# Fitting a helical minibinder to an acetyltransferase surface

A lone histidine stands out in this site on 2,3,4,5-tetrahydropyridine-2,6-dicarboxylate N-acetyltransferase, among glycine-rich loops, aliphatic side chains and a pair of arginines. A 94-residue minibinder faces the site with its second and third helices.

Target sequence: MWFGAVLRGDNEPITIGEESNVQDGSVLHTDPGFALTVGSRVTIGHQAMLHGCTVGEGSLIGIQAVILNGARIGRNCLVGAGALVTEGKQFPDGVLIVGSPARVVRELDAQAIAAMHANTQHYVERAKRFAHELQLIHS

Starting binder: QSYREQVEEFLEEVLEALGESGSVDELQSAVDDFAADVFMLALGSEEGQLLISRYFNQKMDVIENTPDLEEIRERLMELAEELAEELIEILESQ

All structures and binding outcomes here are computed, not measured. Each variant is made from, and compared with, the current lead, meaning the best design so far.

## The hydrophobic patch and neighboring loops

What does Q49P do in binder helix 3? It is predicted to destabilize the complex greatly. Q49 only grazes target A81, so there is little contact to lose, yet the variant has no reliable pose. Proline lacks the backbone NH that a helix uses for hydrogen bonding, and it probably distorts this one.

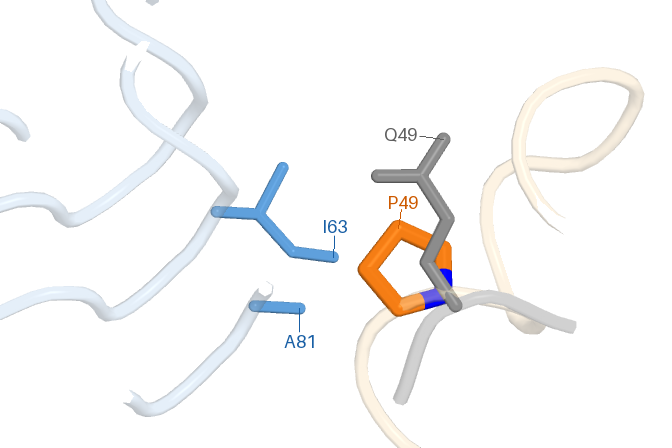
Q49P is overlaid on the earlier pose near target I63 and A81, with the old side chain gray, the new one orange and target residues blue. These views use one predicted model apiece and draw its polar contacts as dashes; some don't hold up in repeat predictions, and the text doesn't count them.

How does M40H fare in helix 2? It is predicted to destabilize the complex severely. M40 rests against target A112, whereas the histidine variant cannot be placed with confidence. A polar, rigid ring may be a poor substitute for flexible methionine on this nonpolar surface.

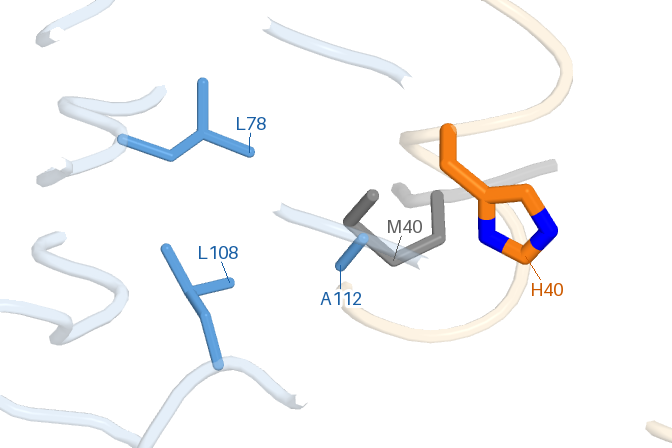
M40H is shown with target L78, L108 and A112.

What follows from D33S+A36P+M40F+L43I, along helix 2 and the next loop? A large destabilization is predicted, with no dependable pose. In the current lead, D33 forms a salt bridge and a backbone hydrogen bond with target R106, which A36 also touches. M40 meets target A112, and L43 lies against target L78, A115 and M116. The lost charge and the helical proline are both plausible causes, but neither is isolated.

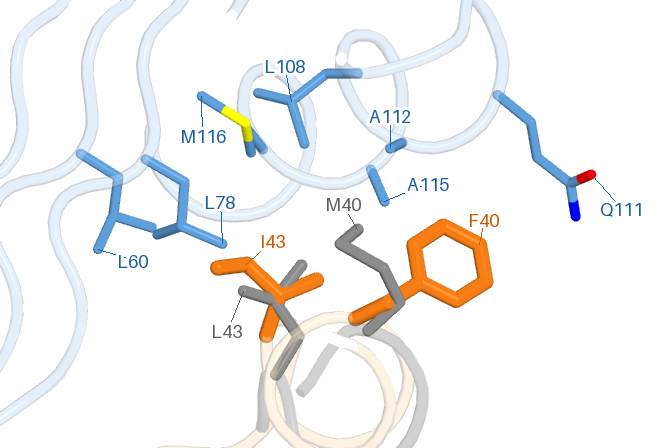
L43I and M40F appear near target L78, A112, A115 and M116.

What about Q49F+L50I in helix 3? Predicted stability is essentially unchanged, so the starting design remains the current lead. F49 reaches target L60 and L78, where glutamine only brushed target A81. I50 keeps leucine's contact with target I63 but loses target A81. The gain and loss may cancel.

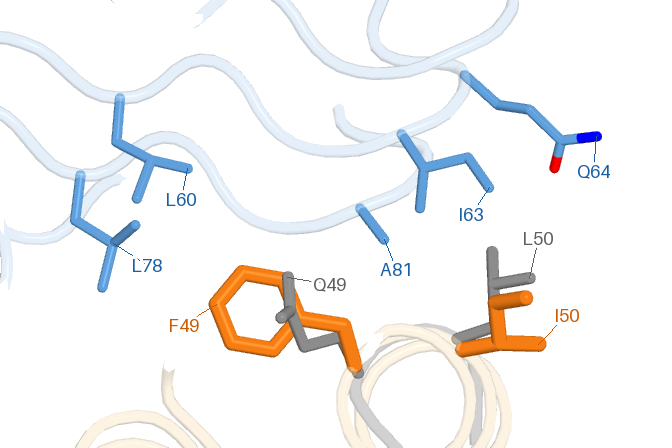
Q49F+L50I is shown with target L60, I63, L78 and A81.

## Helix 3 along the target's loops

How does the complex respond to E46L+S53Y+F56R+N57H? These edits are predicted to destabilize it sharply, leaving the pose uncertain. Binder E46, S53 and N57 originally hydrogen-bond to target H46, the A81 backbone and the S100 backbone, respectively, while F56 covers target V98, G99 and V105. Disturbing those bonds while bringing a charge onto nonpolar surface could explain the result.

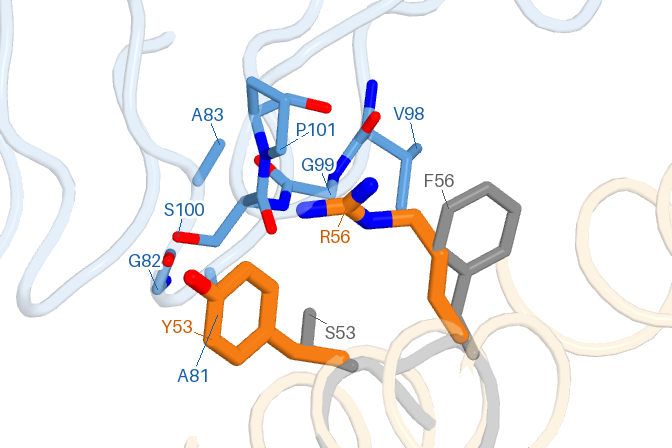
F56R and S53Y are overlaid on the earlier pose beside target A81, V98, G99 and S100.

And if two of those positions become E46N+F56Y? The complex is predicted to be about as stable as before, and the edits are not kept. N46 retains the hydrogen bond to target H46 and the packing against target I63, suggesting that a negative charge is not essential here. Y56 keeps target G99 but loses target V98 and V105, with no evident net cost.

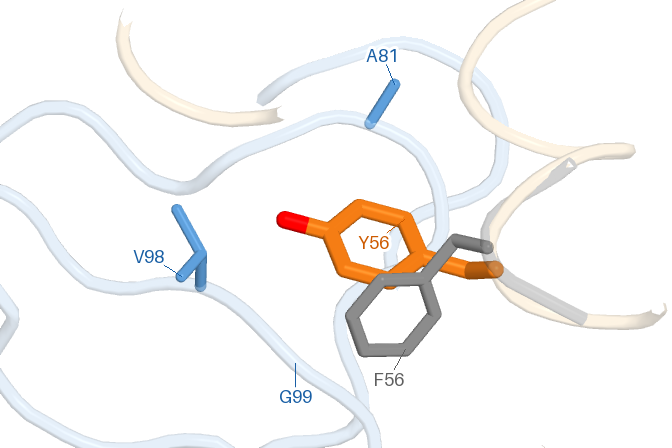
F56Y is shown near target A81, V98 and G99, with the old binder overlaid on the new pose.

## The paired helices and the arginine edge

What is the effect of A36E+F39R+S53W+M60E? The set is predicted to destabilize the complex heavily, and no trustworthy pose emerges. Before the edits, A36 touches target R106, F39 lies on target G80 and V98, S53 bonds to the target A81 backbone, and M60 skims target R103. Burying arginine or crowding the loop with tryptophan might be responsible.

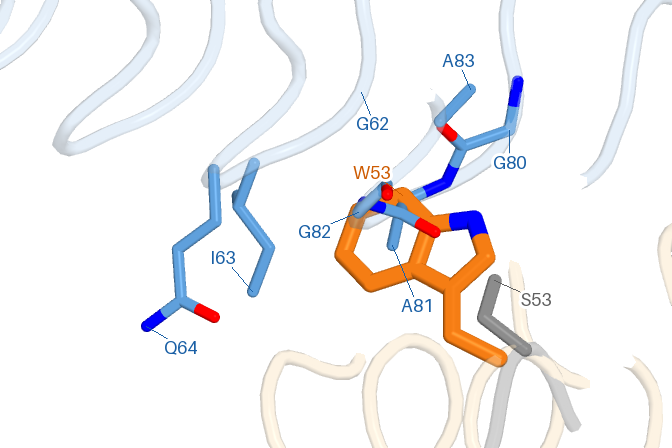
S53W is overlaid on the earlier pose near target I63, G80, A81 and G82.

Where does D32T+D37W+E46R+M60L leave the design? It is predicted to destabilize the complex. Binder D32 and D37 had formed salt bridges with target R103 and R106, E46 had bonded to target H46, and M60 had scarcely reached target R103. The new contacts cannot be assigned reliably, but removing acids and adding a base likely suits this arginine-bearing surface poorly.

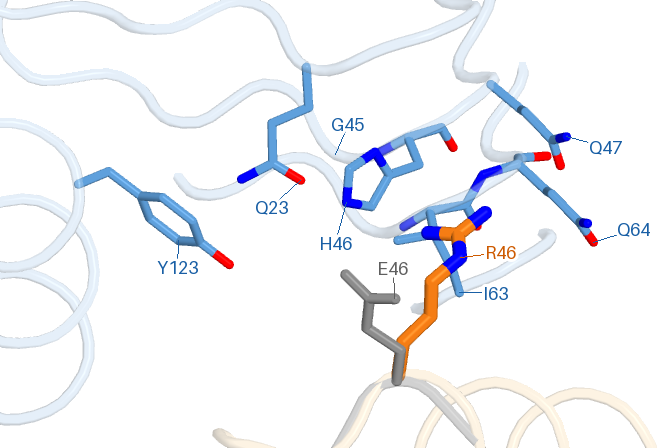
E46R is overlaid on the earlier pose beside target H46, I63 and Q64.

What happens with D32S+L43F? Destabilization is predicted, again without a convincing pose. Serine cannot reproduce the salt bridge from D32 to target R103. Phenylalanine may also fit badly where L43 nestles among target L78, A115 and M116, so either edit could be at fault.

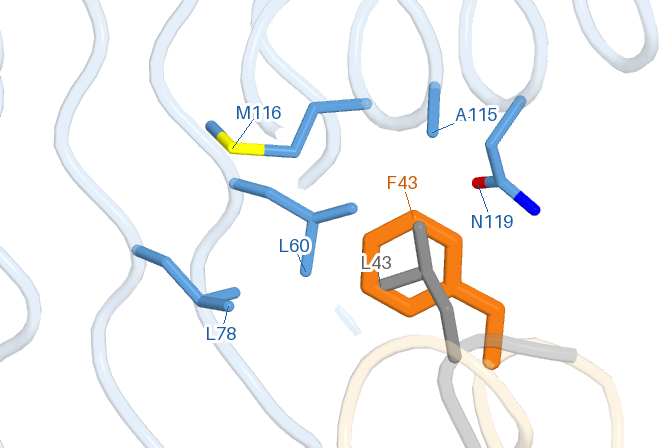
L43F is shown among target L78, A115, M116 and N119.

What does V38T alone do in helix 2? It is predicted to stabilize the complex greatly, and this variant becomes the current lead. Neither valine nor threonine makes a lasting target contact, though binder Q28 now touches target R103. Swapping a methyl for a hydroxyl might adjust how the helix sits, but the contacts do not explain so large a gain.

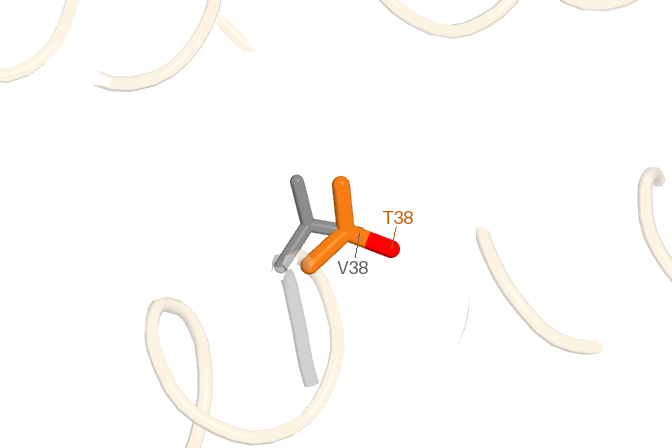
V38T is shown with no target residue close enough to draw.

How does E46R+L50Y perform in helix 3? The pair is predicted to destabilize the complex strongly. R46 still touches target H46 and I63 but loses the hydrogen bond to the histidine. Where L50 spanned target I63, Q64 and A81, Y50 meets only Q64. The contact of binder Q28 with target R103 and the backbone bond of D33 with target R106 also disappear, suggesting that the larger side chains shift the binder.

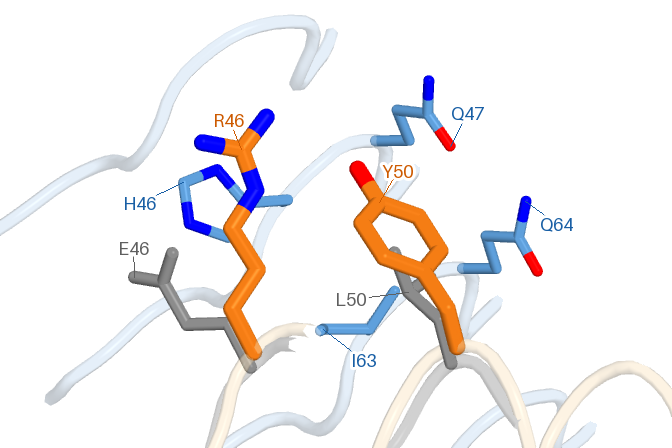
L50Y and E46R appear beside target H46, I63 and Q64, with the old binder overlaid on the new pose.

## The aromatic contacts and the scaffold behind them

What comes of Q28E+A35I+F39Y+Q58E? The combination is predicted to stabilize the complex, and all four edits carry forward. Y39 keeps target G80, trades target V98 for L78, and adds a hydrogen bond to the target A81 backbone. I35 just reaches target V105, while E28 and E58 make no persistent contact. Binder D32 loses its salt bridge, and L43 loses target L78. Tyrosine's pairing of a ring with a hydroxyl is an attractive explanation, though it is never tested alone.

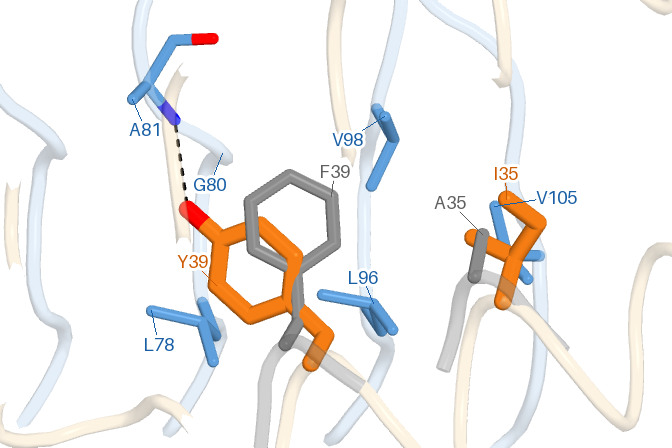
F39Y and A35I are shown with target L78, G80, A81, V98 and V105.

What does Y3D+A80V do in helices 1 and 4? It is predicted to stabilize the complex, so both edits join the current lead. Neither position holds a target contact before or after. An effect on the binder's fold or overall charge is possible, but direct contacts offer no explanation.

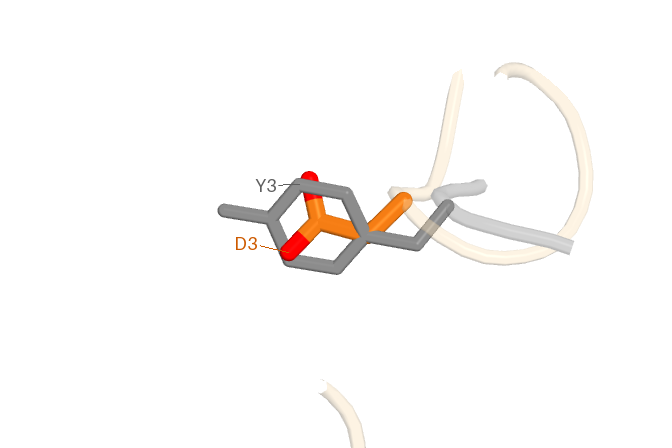
Y3D is shown with no target residue within drawing range.

How does F10I+F56L compare? It is predicted to destabilize the complex substantially. F56 spans target V98, G99 and V105, but L56 reaches only V98. Binder N57 loses its bond to target S100, Y39 loses target L78, and M60 loses target R103. New polar contacts from binder E28, D33 and L43 evidently do not compensate. The missing ring at 56 may matter, although F10I, away from the target in helix 1, could also disturb the fold.

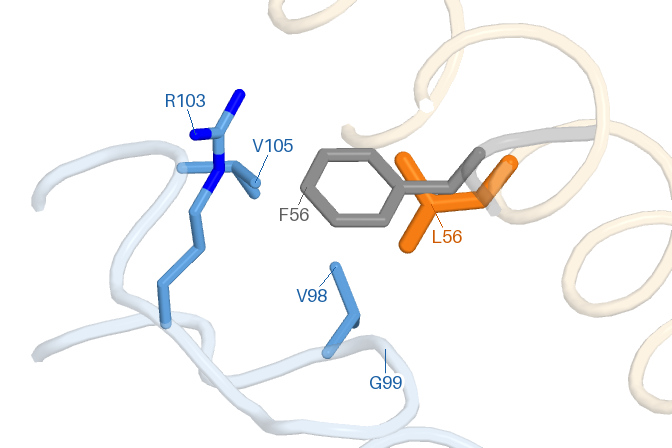
F56L is shown against target V98, G99, R103 and V105.

What if the combination is L43Q+Q49W+L50M+F56L? A severe destabilization is predicted, with no credible pose. The edits alter the binder's contacts with target A115 (from L43), A81 (lightly, from Q49), I63, Q64 and A81 (from L50), and the V98 patch (from F56). Both variants containing F56L fare badly, which casts suspicion on that edit without isolating it.

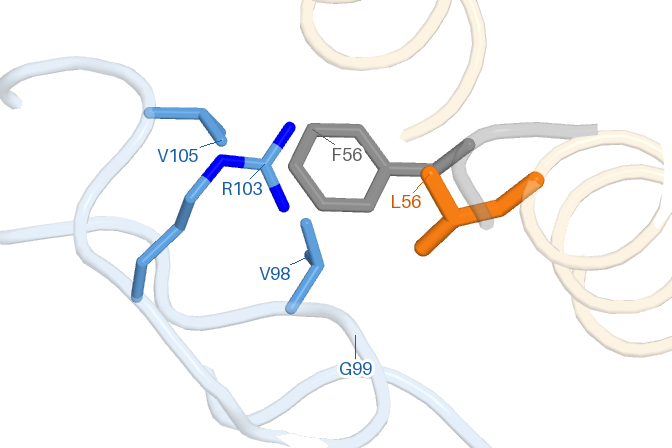
F56L in this variant appears with target V98, G99, R103 and V105.

What results from I35A+M40F in helix 2? The pair is predicted to destabilize the complex and is set aside. F40 adds target L108 to methionine's contacts with target L78 and A112, while A35 gives up a light touch on target V105. Binder E28 gains a salt bridge to target R103 and D33 a backbone bond to target R106. However, binder E64 loses its bridge to R103, and binder K59 brings a like charge near that arginine. Extra packing evidently does not guarantee a better prediction.

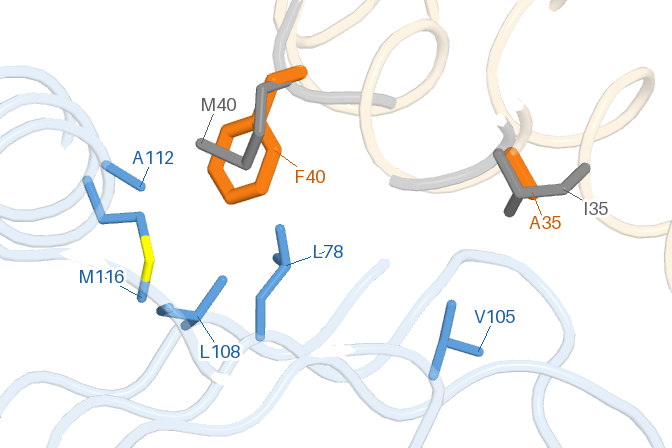
M40F and I35A are shown with target L78, V105, L108 and A112.

## The whole interface

The best design carries Y3D+Q28E+A35I+V38T+F39Y+Q58E+A80V. It is predicted to form a far more stable complex than the starting binder, and its interface is modelled with confidence.

Final binder: QSDREQVEEFLEEVLEALGESGSVDELESAVDDFIADTYMLALGSEEGQLLISRYFNEKMDVIENTPDLEEIRERLMELVEELAEELIEILESQ

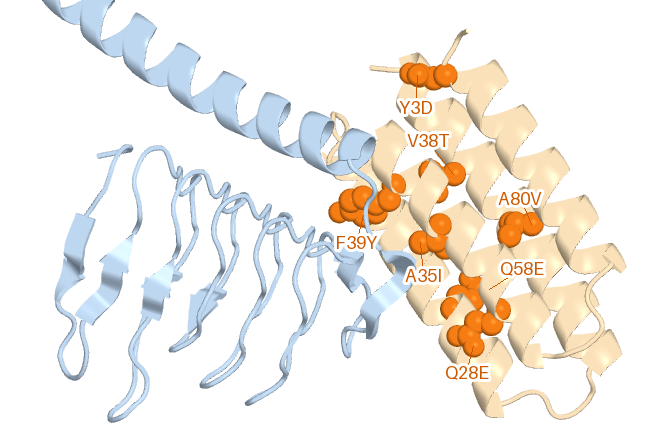
The final complex shows the target in pale blue and the binder in pale orange, with side chains that differ from the start as orange spheres.

The predictions favor a nonpolar center: aromatic binder residues at 39 and 56 over target G80 and G99, methionine at 40 against target L78 and A112, and leucines at 43 and 50 against target A115 and I63. Hydrogen bonds accompany this packing. Binder Y39 and S53 meet the target A81 backbone, N57 meets the target S100 backbone, and glutamate or asparagine at 46 meets target H46. At the edge, acidic binder D33 and E64 pair with target R106 and R103.

The predictions also favor threonine at 38 and the Y3D+A80V pair, so positions without target contacts deserve attention. They disfavor proline at 49 and histidine at 40. On the weaker evidence of combined edits, they also disfavor arginine at 39, 46 or 56, large rings at 40, 43, 50 or 53, leucine at 56, and removal of the acids facing the target's arginines.